Client: A tryptophan sits on one of the target's strands, right in the binding site. What protein is this, and what are we setting against it?

Consultant: It is a bacterial DUF4265 domain-containing protein, and the binder is a helical miniprotein of 90 residues. All structures and outcomes here are computed predictions, not laboratory measurements.

Target: MKMKKLFLNLEVIDGYPPVSMESIWAEVTEEGYLKINNIPFYSKEISLGDIVSGIQTEENYLFYDKTIIHSQNSTLRIIFFNENQKFKDKILTKLIDLGCEYEAFNVNFYAINIPIQVDIEDIYLFLDEFVETDDLDYDTGYLAQ

Starting binder: MEEIRKFLKELIKESKEYIKENNDDFDQYSKLRKEFKKFSKEELEKMLEVLEELMKEAEKELKEKGIRMSLELSIIMDMIELVEEELEKR

In silico complex, binder last:
Amino acid sequence: MKMKKLFLNLEVIDGYPPVSMESIWAEVTEEGYLKINNIPFYSKEISLGDIVSGIQTEENYLFYDKTIIHSQNSTLRIIFFNENQKFKDKILTKLIDLGCEYEAFNVNFYAINIPIQVDIEDIYLFLDEFVETDDLDYDTGYLAQ
Amino acid sequence: MEEIRKFLKELIKESKEYIKENNDDFDQYSKLRKEFKKFSKEELEKMLEVLEELMKEAEKELKEKGIRMSLELSIIMDMIELVEEELEKR
């Protein structure tokens, strides 16, 4: 299985995201495309499992070009304001139980993958309770519904 | 072999700290590429063996926790990719 580091240019608006570029691991397909193997933290264009094309630069960096096939996965990002580890573990464990996956950017910032068989409205309903208590907030990436 | 493993673990630790402080994966990746150019073919081959061992250890830990990826695993994969790239040039 051949993995390549893929870089994505990000559109920064009003200081967000706080970076102009994001890196993602992708698996090289038989056709020579790239299957996204990370849950993106900032991109609004792609989700885990998407098939994309890339462009190799002269200095041998691989950059995202365009999406070929969407995987039907949706992406959310969660930032925890309540830093209690038992609270964060409770939230993350519940998301796993509901059928999601996650990756950690840091101890308080997580990317969540939501497969098509998981109703995203159930995820919103679960998280909204904690948004109202100011324990966390969330934002959407690419949504396949 | 222990010296190489110790060096790589320290490099992984320094890379994690750099990314956390600067939030810049591209710059860290570029720094690692430059770092591996300093070593002989034989040193790079030994490093690759150790990096693959470290990758398996990190993957096992993540699988036990049900986690897809960690910063540590991603940096190990960066290093493997860059060491292989350098070896192809030699």

The tryptophan is the target's Trp25, met by the binder's helix 4. Helix 2 covers the target's Phe7, Met21, Tyr61 and Phe63, while a binder loop reaches its Glu101 and Glu103. Every swap is in the binder, and each step is compared with the incumbent, the best design so far.

Client: The first step is Asp78→Ser. That helix 4 aspartate forms a salt bridge with the target's Lys5 and rests against its Trp25.

Consultant: It ranks higher and becomes the incumbent. Serine hydrogen-bonds to Lys5 and still touches Trp25. A small neutral group may be cheaper to shield from water beside the ring than a carboxylate, and the binder's Asp25 now pairs with Lys5.

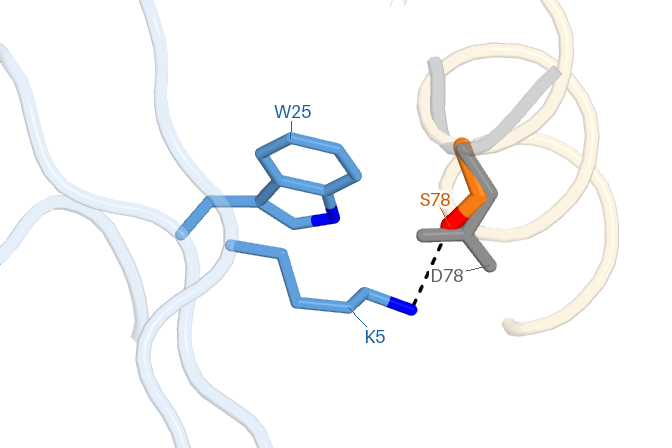
Asp78→Ser beside the target's Lys5 and Trp25, with the old side chain gray, the new one orange and target residues blue. Here and below, any dashes link polar atoms that lie close in one sampled model; some don't hold up in repeat predictions, and the text doesn't count them.

Client: What about Arg33→Gln, in helix 2? The arginine hydrogen-bonds to the target's backbone at Glu59 and Asn60.

Consultant: The swap is predicted to be harmless but no gain, so the incumbent stays. Glutamine keeps the Glu59 bond and trades Asn60 for bonding and packing with the target's Tyr61, apparently an even exchange.

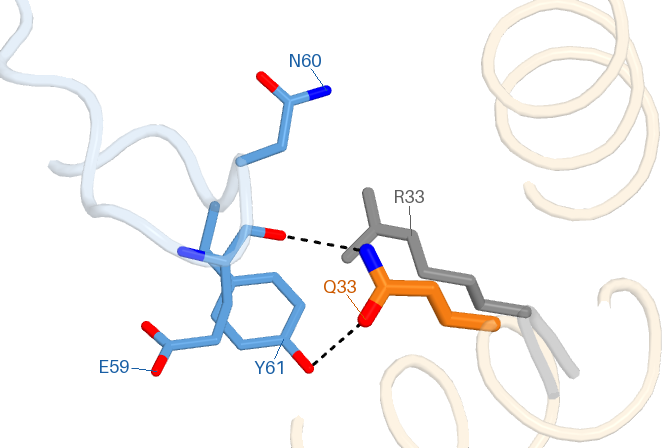
Arg33→Gln with the target's Glu59, Asn60 and Tyr61.

Client: Next is Phe26→Trp/Arg33→His/Arg68→His. Phe26 lies on the target's Phe7, Met21, Tyr61 and Phe63, and Arg33 holds its backbone. Arg68, in the loop, bridges to the target's Glu101 and Glu103, bonds to Asn37 and Tyr102, and touches Ile39 and Leu48.

Consultant: This ranks far lower. The new tryptophan keeps the same neighbours, and His33 leaves the backbone for Tyr61. His68, shorter and mostly uncharged, loses the salt bridges. That is a plausible cause, though the swaps cannot be separated.

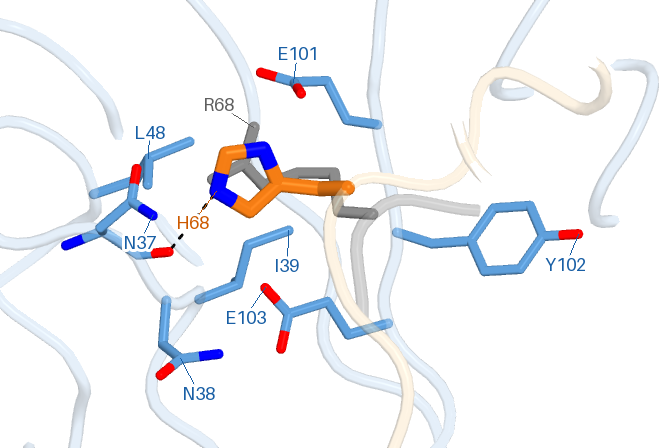
Arg68→His among the target's Asn37, Leu48, Glu101 and Glu103.

Client: And Arg33→Gln/Gly66→Phe? Arg33 has those backbone bonds, while the loop's Gly66 only grazes the target's Ile96 and Tyr102.

Consultant: It ranks level with the incumbent, which stays. Gln33 behaves as it did alone, and Phe66 merely brushes Tyr102, so the added ring seems to find little to grip.

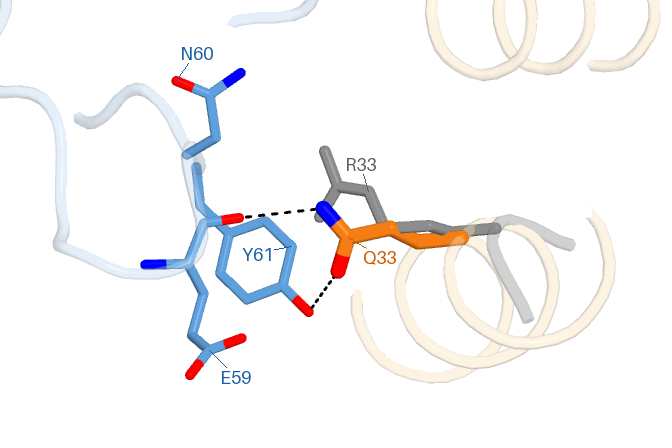
Arg33→Gln near the target's Glu59, Asn60 and Tyr61.

Client: Take Asp25→Asn alone. This helix 2 aspartate pairs with the target's Lys5 and hydrogen-bonds to its Ser23.

Consultant: Predicted binding is much weaker. Asparagine loses the salt bridge and scarcely reaches Ser23. The side chains are nearly the same size, which suggests that the negative charge matters.

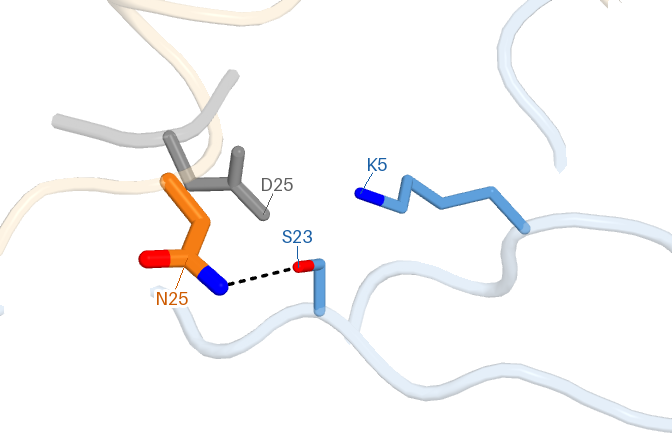
Asp25→Asn beside the target's Lys5 and Ser23.

Client: How does Phe26→Tyr/Met77→Phe/Glu81→Ala fare? Phe26 covers the aromatic patch. In helix 4, Met77 and Glu81 lean on the target's Trp25, and Glu81 also bonds to the backbone of its Lys5.

Consultant: It is a much poorer predicted binder. Tyr26 keeps the patch contacts and Phe77 touches the target's Met3 and Trp25, but Ala81 loses the backbone bond and most of its contact with the ring. That loss could be responsible, as could a hydroxyl in a greasy patch or crowding at 77.

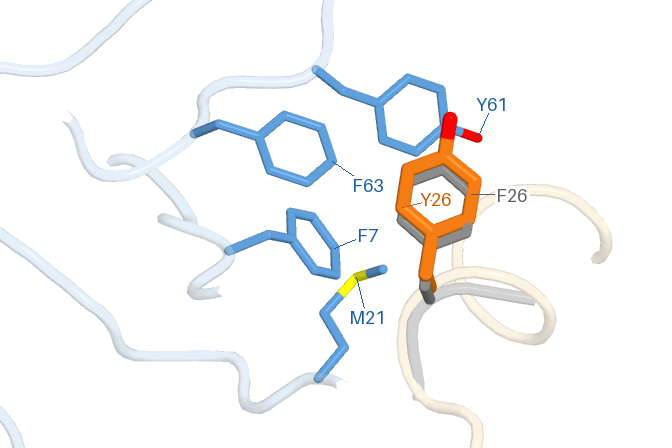
Phe26→Tyr against the target's Phe7, Met21, Tyr61 and Phe63.

Client: Then Arg68→Lys/Ser78→His. Arg68 ties into the target's glutamates and Asn37, and Ser78 meets its Lys5 and Trp25.

Consultant: The pair is predicted to be very harmful, and no reliable bound arrangement emerges. Lysine keeps the charge but lacks arginine's broad hydrogen-bonding head, and histidine may be too bulky beside Trp25. Without contacts to read, both are guesses.

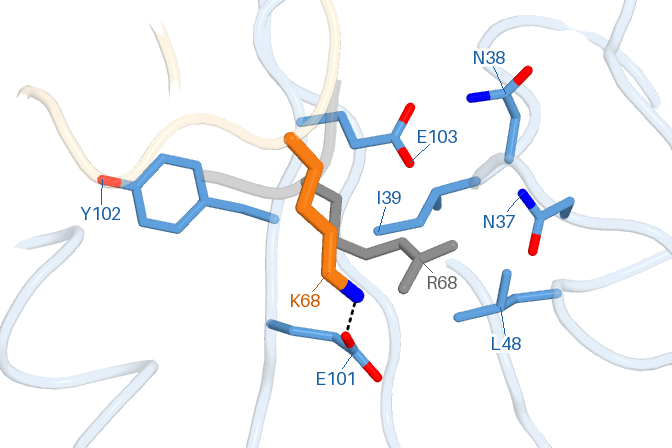
Arg68→Lys with the target's Asn37, Leu48, Glu101 and Glu103.

Client: What of Asp25→Asn/Glu85→Asp? Asp25 holds the target's Lys5 and Ser23, and Glu85, on helix 4, hydrogen-bonds to its Asn60.

Consultant: That ranks far lower. Asn25 does hydrogen-bond to both partners here, but without a salt bridge, while the shorter Asp85 loses Asn60. Since Asn25 alone caused a large drop, the missing charge may be explanation enough.

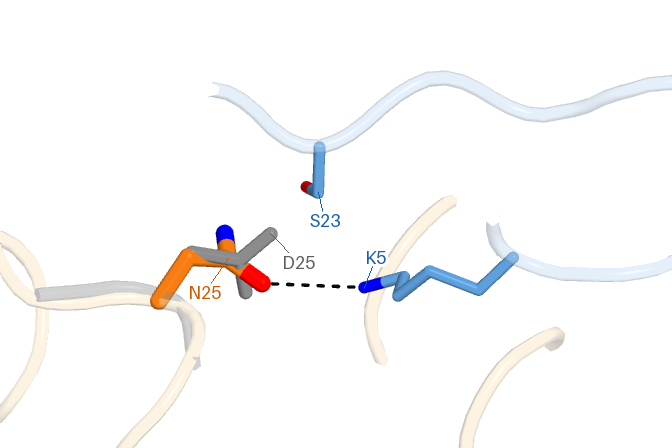
Asp25→Asn with the target's Lys5 and Ser23.

Client: Now Met69→Thr/Glu81→Gln. The loop's Met69 rests on the target's Glu103, and Glu81 touches its Trp25 and Lys5 backbone.

Consultant: Predicted binding is stronger, and this is the new incumbent. Both new residues keep their predecessors' partners, while the binder's Arg68 loses its bond to the target's Asn37 side chain and Ser78 slips off Trp25. The contacts don't explain the gain. Perhaps a neutral amide suits the ring's edge, but neither swap can claim the credit.

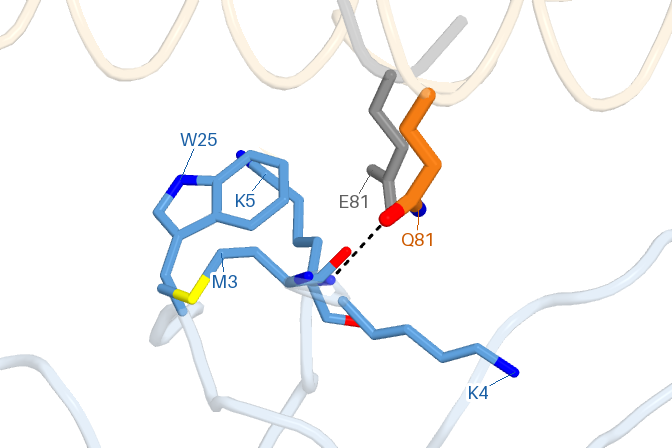
Glu81→Gln among the target's Met3, Lys4, Lys5 and Trp25.

Client: And Gly66→Phe/Glu85→Asp? Gly66 now has no lasting contact, and Glu85 only skims the target's Asn60.

Consultant: These are expected to hurt. Neither new residue settles on the target, so the contacts say little. Phe66 was tolerated earlier, which casts some suspicion on Asp85, a poorer helix former than glutamate.

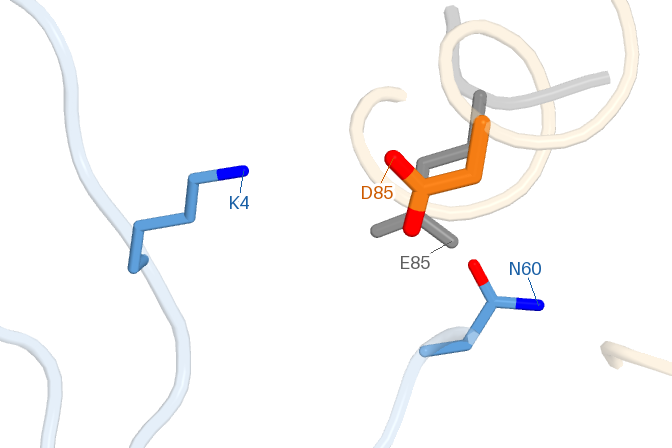
Glu85→Asp near the target's Lys4 and Asn60.

Client: Consider Arg68→Tyr/Ser74→Phe/Ser78→Arg. Arg68 pairs with the target's glutamates, while the helix 4 serines, 74 and 78, hydrogen-bond to its Trp25 and Lys5 respectively.

Consultant: It ranks far lower, with no dependable placement on the target. Possibly the loop misses its charge, the large replacements crowd Trp25, or Arg78 repels Lys5.

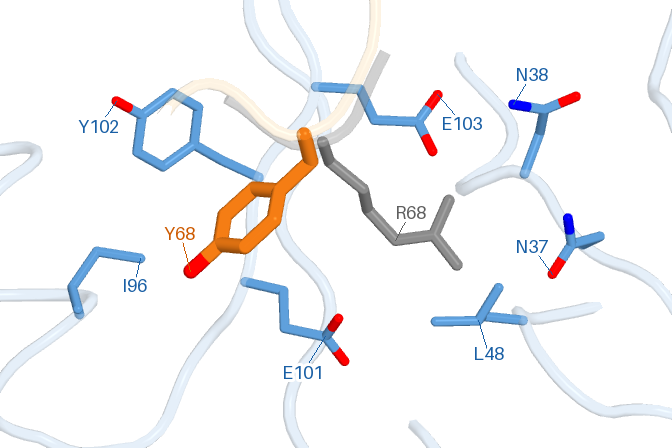
Arg68→Tyr, laid onto the earlier design's pose, near the target's Asn37, Glu101, Tyr102 and Glu103.

Client: What happens with Asp25→Glu/Arg33→Tyr? Asp25 engages the target's Lys5 and Ser23, and Arg33 its Glu59 backbone.

Consultant: The result is a poorer predicted binder. Glu25 keeps Ser23 but loses the salt bridge despite its charge, so length may matter too. Tyr33 gives up the backbone bond, and either loss could account for the drop.

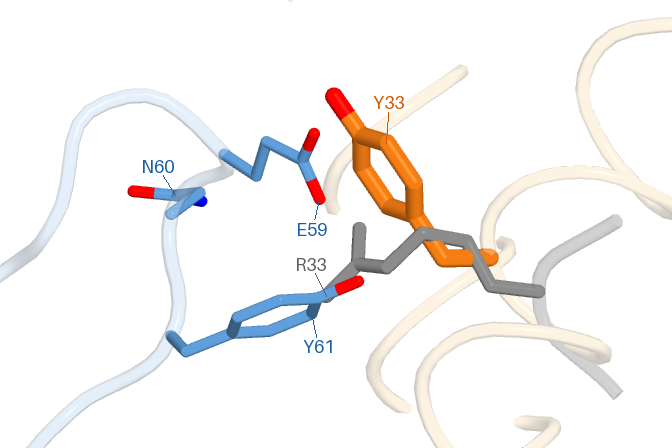
Arg33→Tyr beside the target's Glu59, Asn60 and Tyr61.

Client: Next, Tyr29→Trp/Ser30→Leu, in helix 2. Tyr29 lies against the target's Lys5, Phe7 and Tyr61, and Ser30 hydrogen-bonds to that Tyr61.

Consultant: Predicted binding falls a long way. Trp29 keeps the same partners, but Leu30 can only press against Tyr61. The binder's Asn23 and Gln81 also lose contact with the target's Val19 and Trp25, hinting that the added bulk shifts the fit.

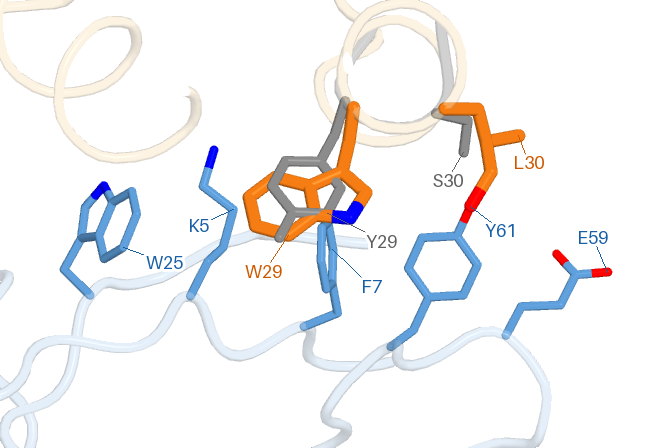
Tyr29→Trp/Ser30→Leu with the target's Lys5, Phe7 and Tyr61.

Client: And Arg33→Gln/Lys37→Leu/Thr69→Pro? Arg33 bonds to the target's Glu59 backbone, the binder's Lys37 in helix 2 has no regular partner, and Thr69 touches the target's Glu103.

Consultant: This is expected to hurt badly. Gln33 makes its familiar contacts and Leu37 makes none. Pro69 moves to the target's Trp25, and neighbouring Arg68 loses the target's Asn37 backbone and Leu48. Proline may be reshaping the loop, though it is not isolated here.

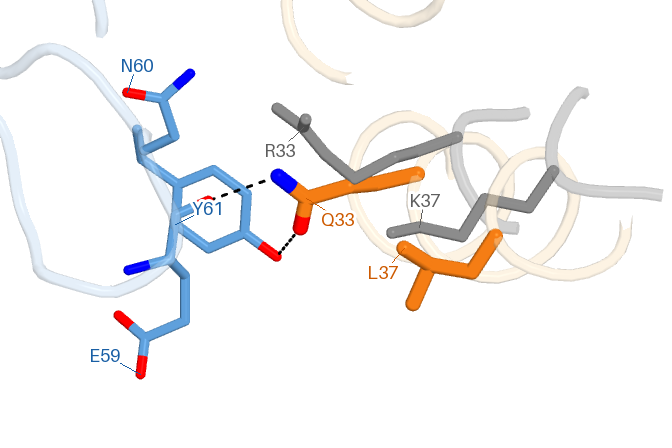
Arg33→Gln/Lys37→Leu near the target's Glu59, Asn60 and Tyr61.

Client: What about Arg68→Tyr by itself? The arginine contacts the target's Asn37 backbone, Leu48, Glu101 and Glu103.

Consultant: It ranks far lower. Tyrosine exchanges all of that for packing on the target's Tyr102. This lone swap supports the inference that the acidic patch favors a long, positive hydrogen-bond donor, consistent with the histidine and lysine variants.

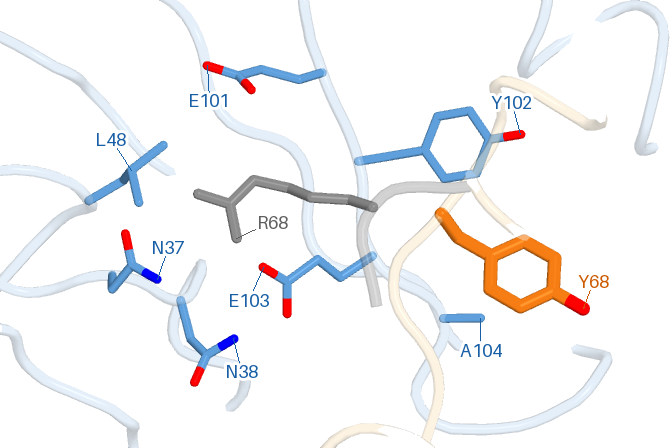
Arg68→Tyr among the target's Asn37, Leu48, Glu101, Tyr102 and Glu103.

Client: Then Ser74→Val/Met77→Phe/Ser78→Gln. Ser74 bonds to the target's Trp25, Met77 lies across its Met3 and Trp25, and Ser78 bonds to its Lys5.

Consultant: The combination is predicted to be severely harmful, and the binder's position becomes uncertain. Valine has no hydroxyl to offer, and all three replacements are larger, so this face of helix 4 may have little spare room.

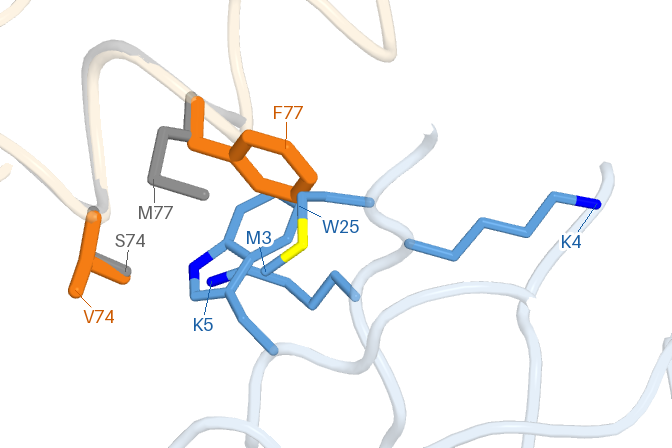
Ser74→Val/Met77→Phe, laid onto the earlier design's pose, beside the target's Met3, Lys5 and Trp25.

Client: How about Phe26→Met/Glu85→Arg? Phe26 sits on the target's aromatic patch, and Glu85 hardly touches its Asn60.

Consultant: Predicted binding is far weaker. Met26 keeps the same neighbours and Arg85 gains a bond to the Asn60 backbone, though the binder's Glu84 loses its salt bridge to the target's Lys2. Methionine may fill the patch less well than a flat ring, but the contacts leave the cause open.

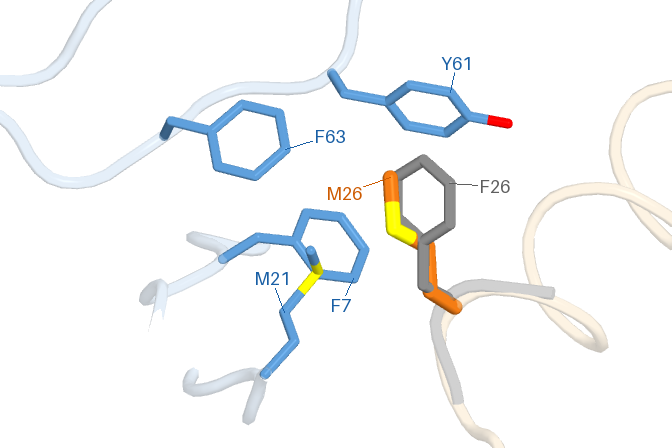
Phe26→Met against the target's Phe7, Met21, Tyr61 and Phe63.

Client: Take Arg68→Gln/Gln81→Leu/Glu84→Arg. Arg68 holds the target's glutamates, Gln81 its Lys5 backbone and Trp25, and Glu84, on helix 4, pairs with its Lys2.

Consultant: That makes a much poorer predicted binder. Gln68 only brushes Glu101, Leu81 keeps Trp25 without the backbone bond, and Arg84 rests on the target's Met1 instead. Each sheds a polar interaction, though losing Arg68 could well suffice.

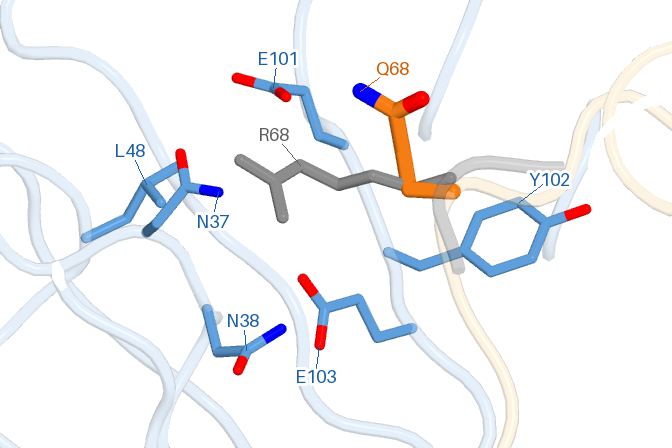
Arg68→Gln with the target's Asn37, Leu48, Glu101 and Glu103.

Client: And Tyr29→Phe/Arg33→Gln/Glu59→Lys? Tyr29 meets the target's Lys5, Phe7 and Tyr61, and Arg33 the target's Glu59 backbone. The binder's own Glu59, in helix 3, has no consistent contact.

Consultant: This ranks higher and takes over as incumbent. Phe29 keeps the same partners, Gln33 adds Tyr61 to the backbone bond, and Lys59 stays clear of the target. Gln33 alone made no difference earlier, so shedding a hydroxyl or changing the surface charge might contribute, but neither is isolated.

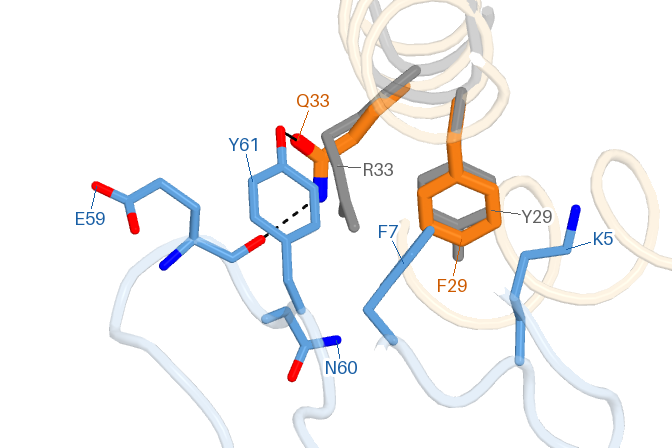
Tyr29→Phe/Arg33→Gln with the target's Lys5, Phe7, Glu59 and Tyr61.

Client: Which design is best overall?

Consultant: That one, carrying Tyr29→Phe/Arg33→Gln/Glu59→Lys/Met69→Thr/Asp78→Ser/Glu81→Gln. It ranks far higher than the start, and its interface is predicted with confidence.

Final binder: MEEIRKFLKELIKESKEYIKENNDDFDQFSKLQKEFKKFSKEELEKMLEVLEELMKEAKKELKEKGIRTSLELSIIMSMIQLVEEELEKR

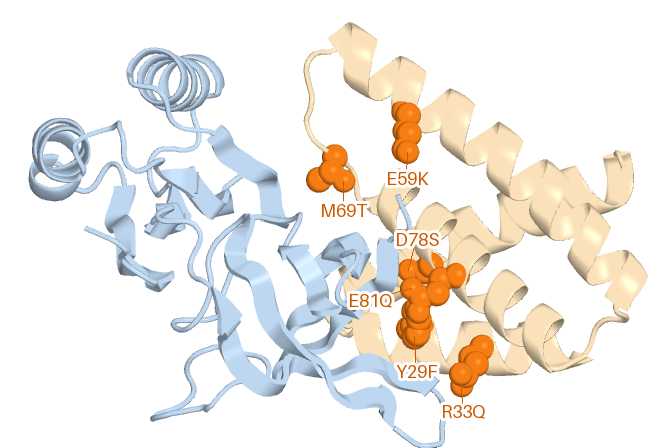
The whole final complex, target pale blue and binder pale orange, with side chains that differ from the start as orange spheres.

Client: So what does this target want from a binder?

Consultant: Most clearly, the predictions favor arginine at 68, facing the target's Glu101 and Glu103, and aspartate at 25, facing its Lys5 and Ser23. Lone swaps at either position are predicted to be very harmful.

Around the target's Trp25 they favor serine at 78 and, on evidence from combined swaps, serine at 74, methionine at 77 and glutamine at 81 reaching the Lys5 backbone. On its aromatic patch, the best design has phenylalanines at 26 and 29, with Ser30 and Gln33 hydrogen-bonding to Tyr61, although arginine at 33 ranks about as well.

The predictions argue against losing the charge at 25 or 68 and, more tentatively, against bulk beside Trp25 or Tyr61 and proline at 69. Keeping the same neighbours, or adding a bigger side chain, does not by itself make a better predicted binder.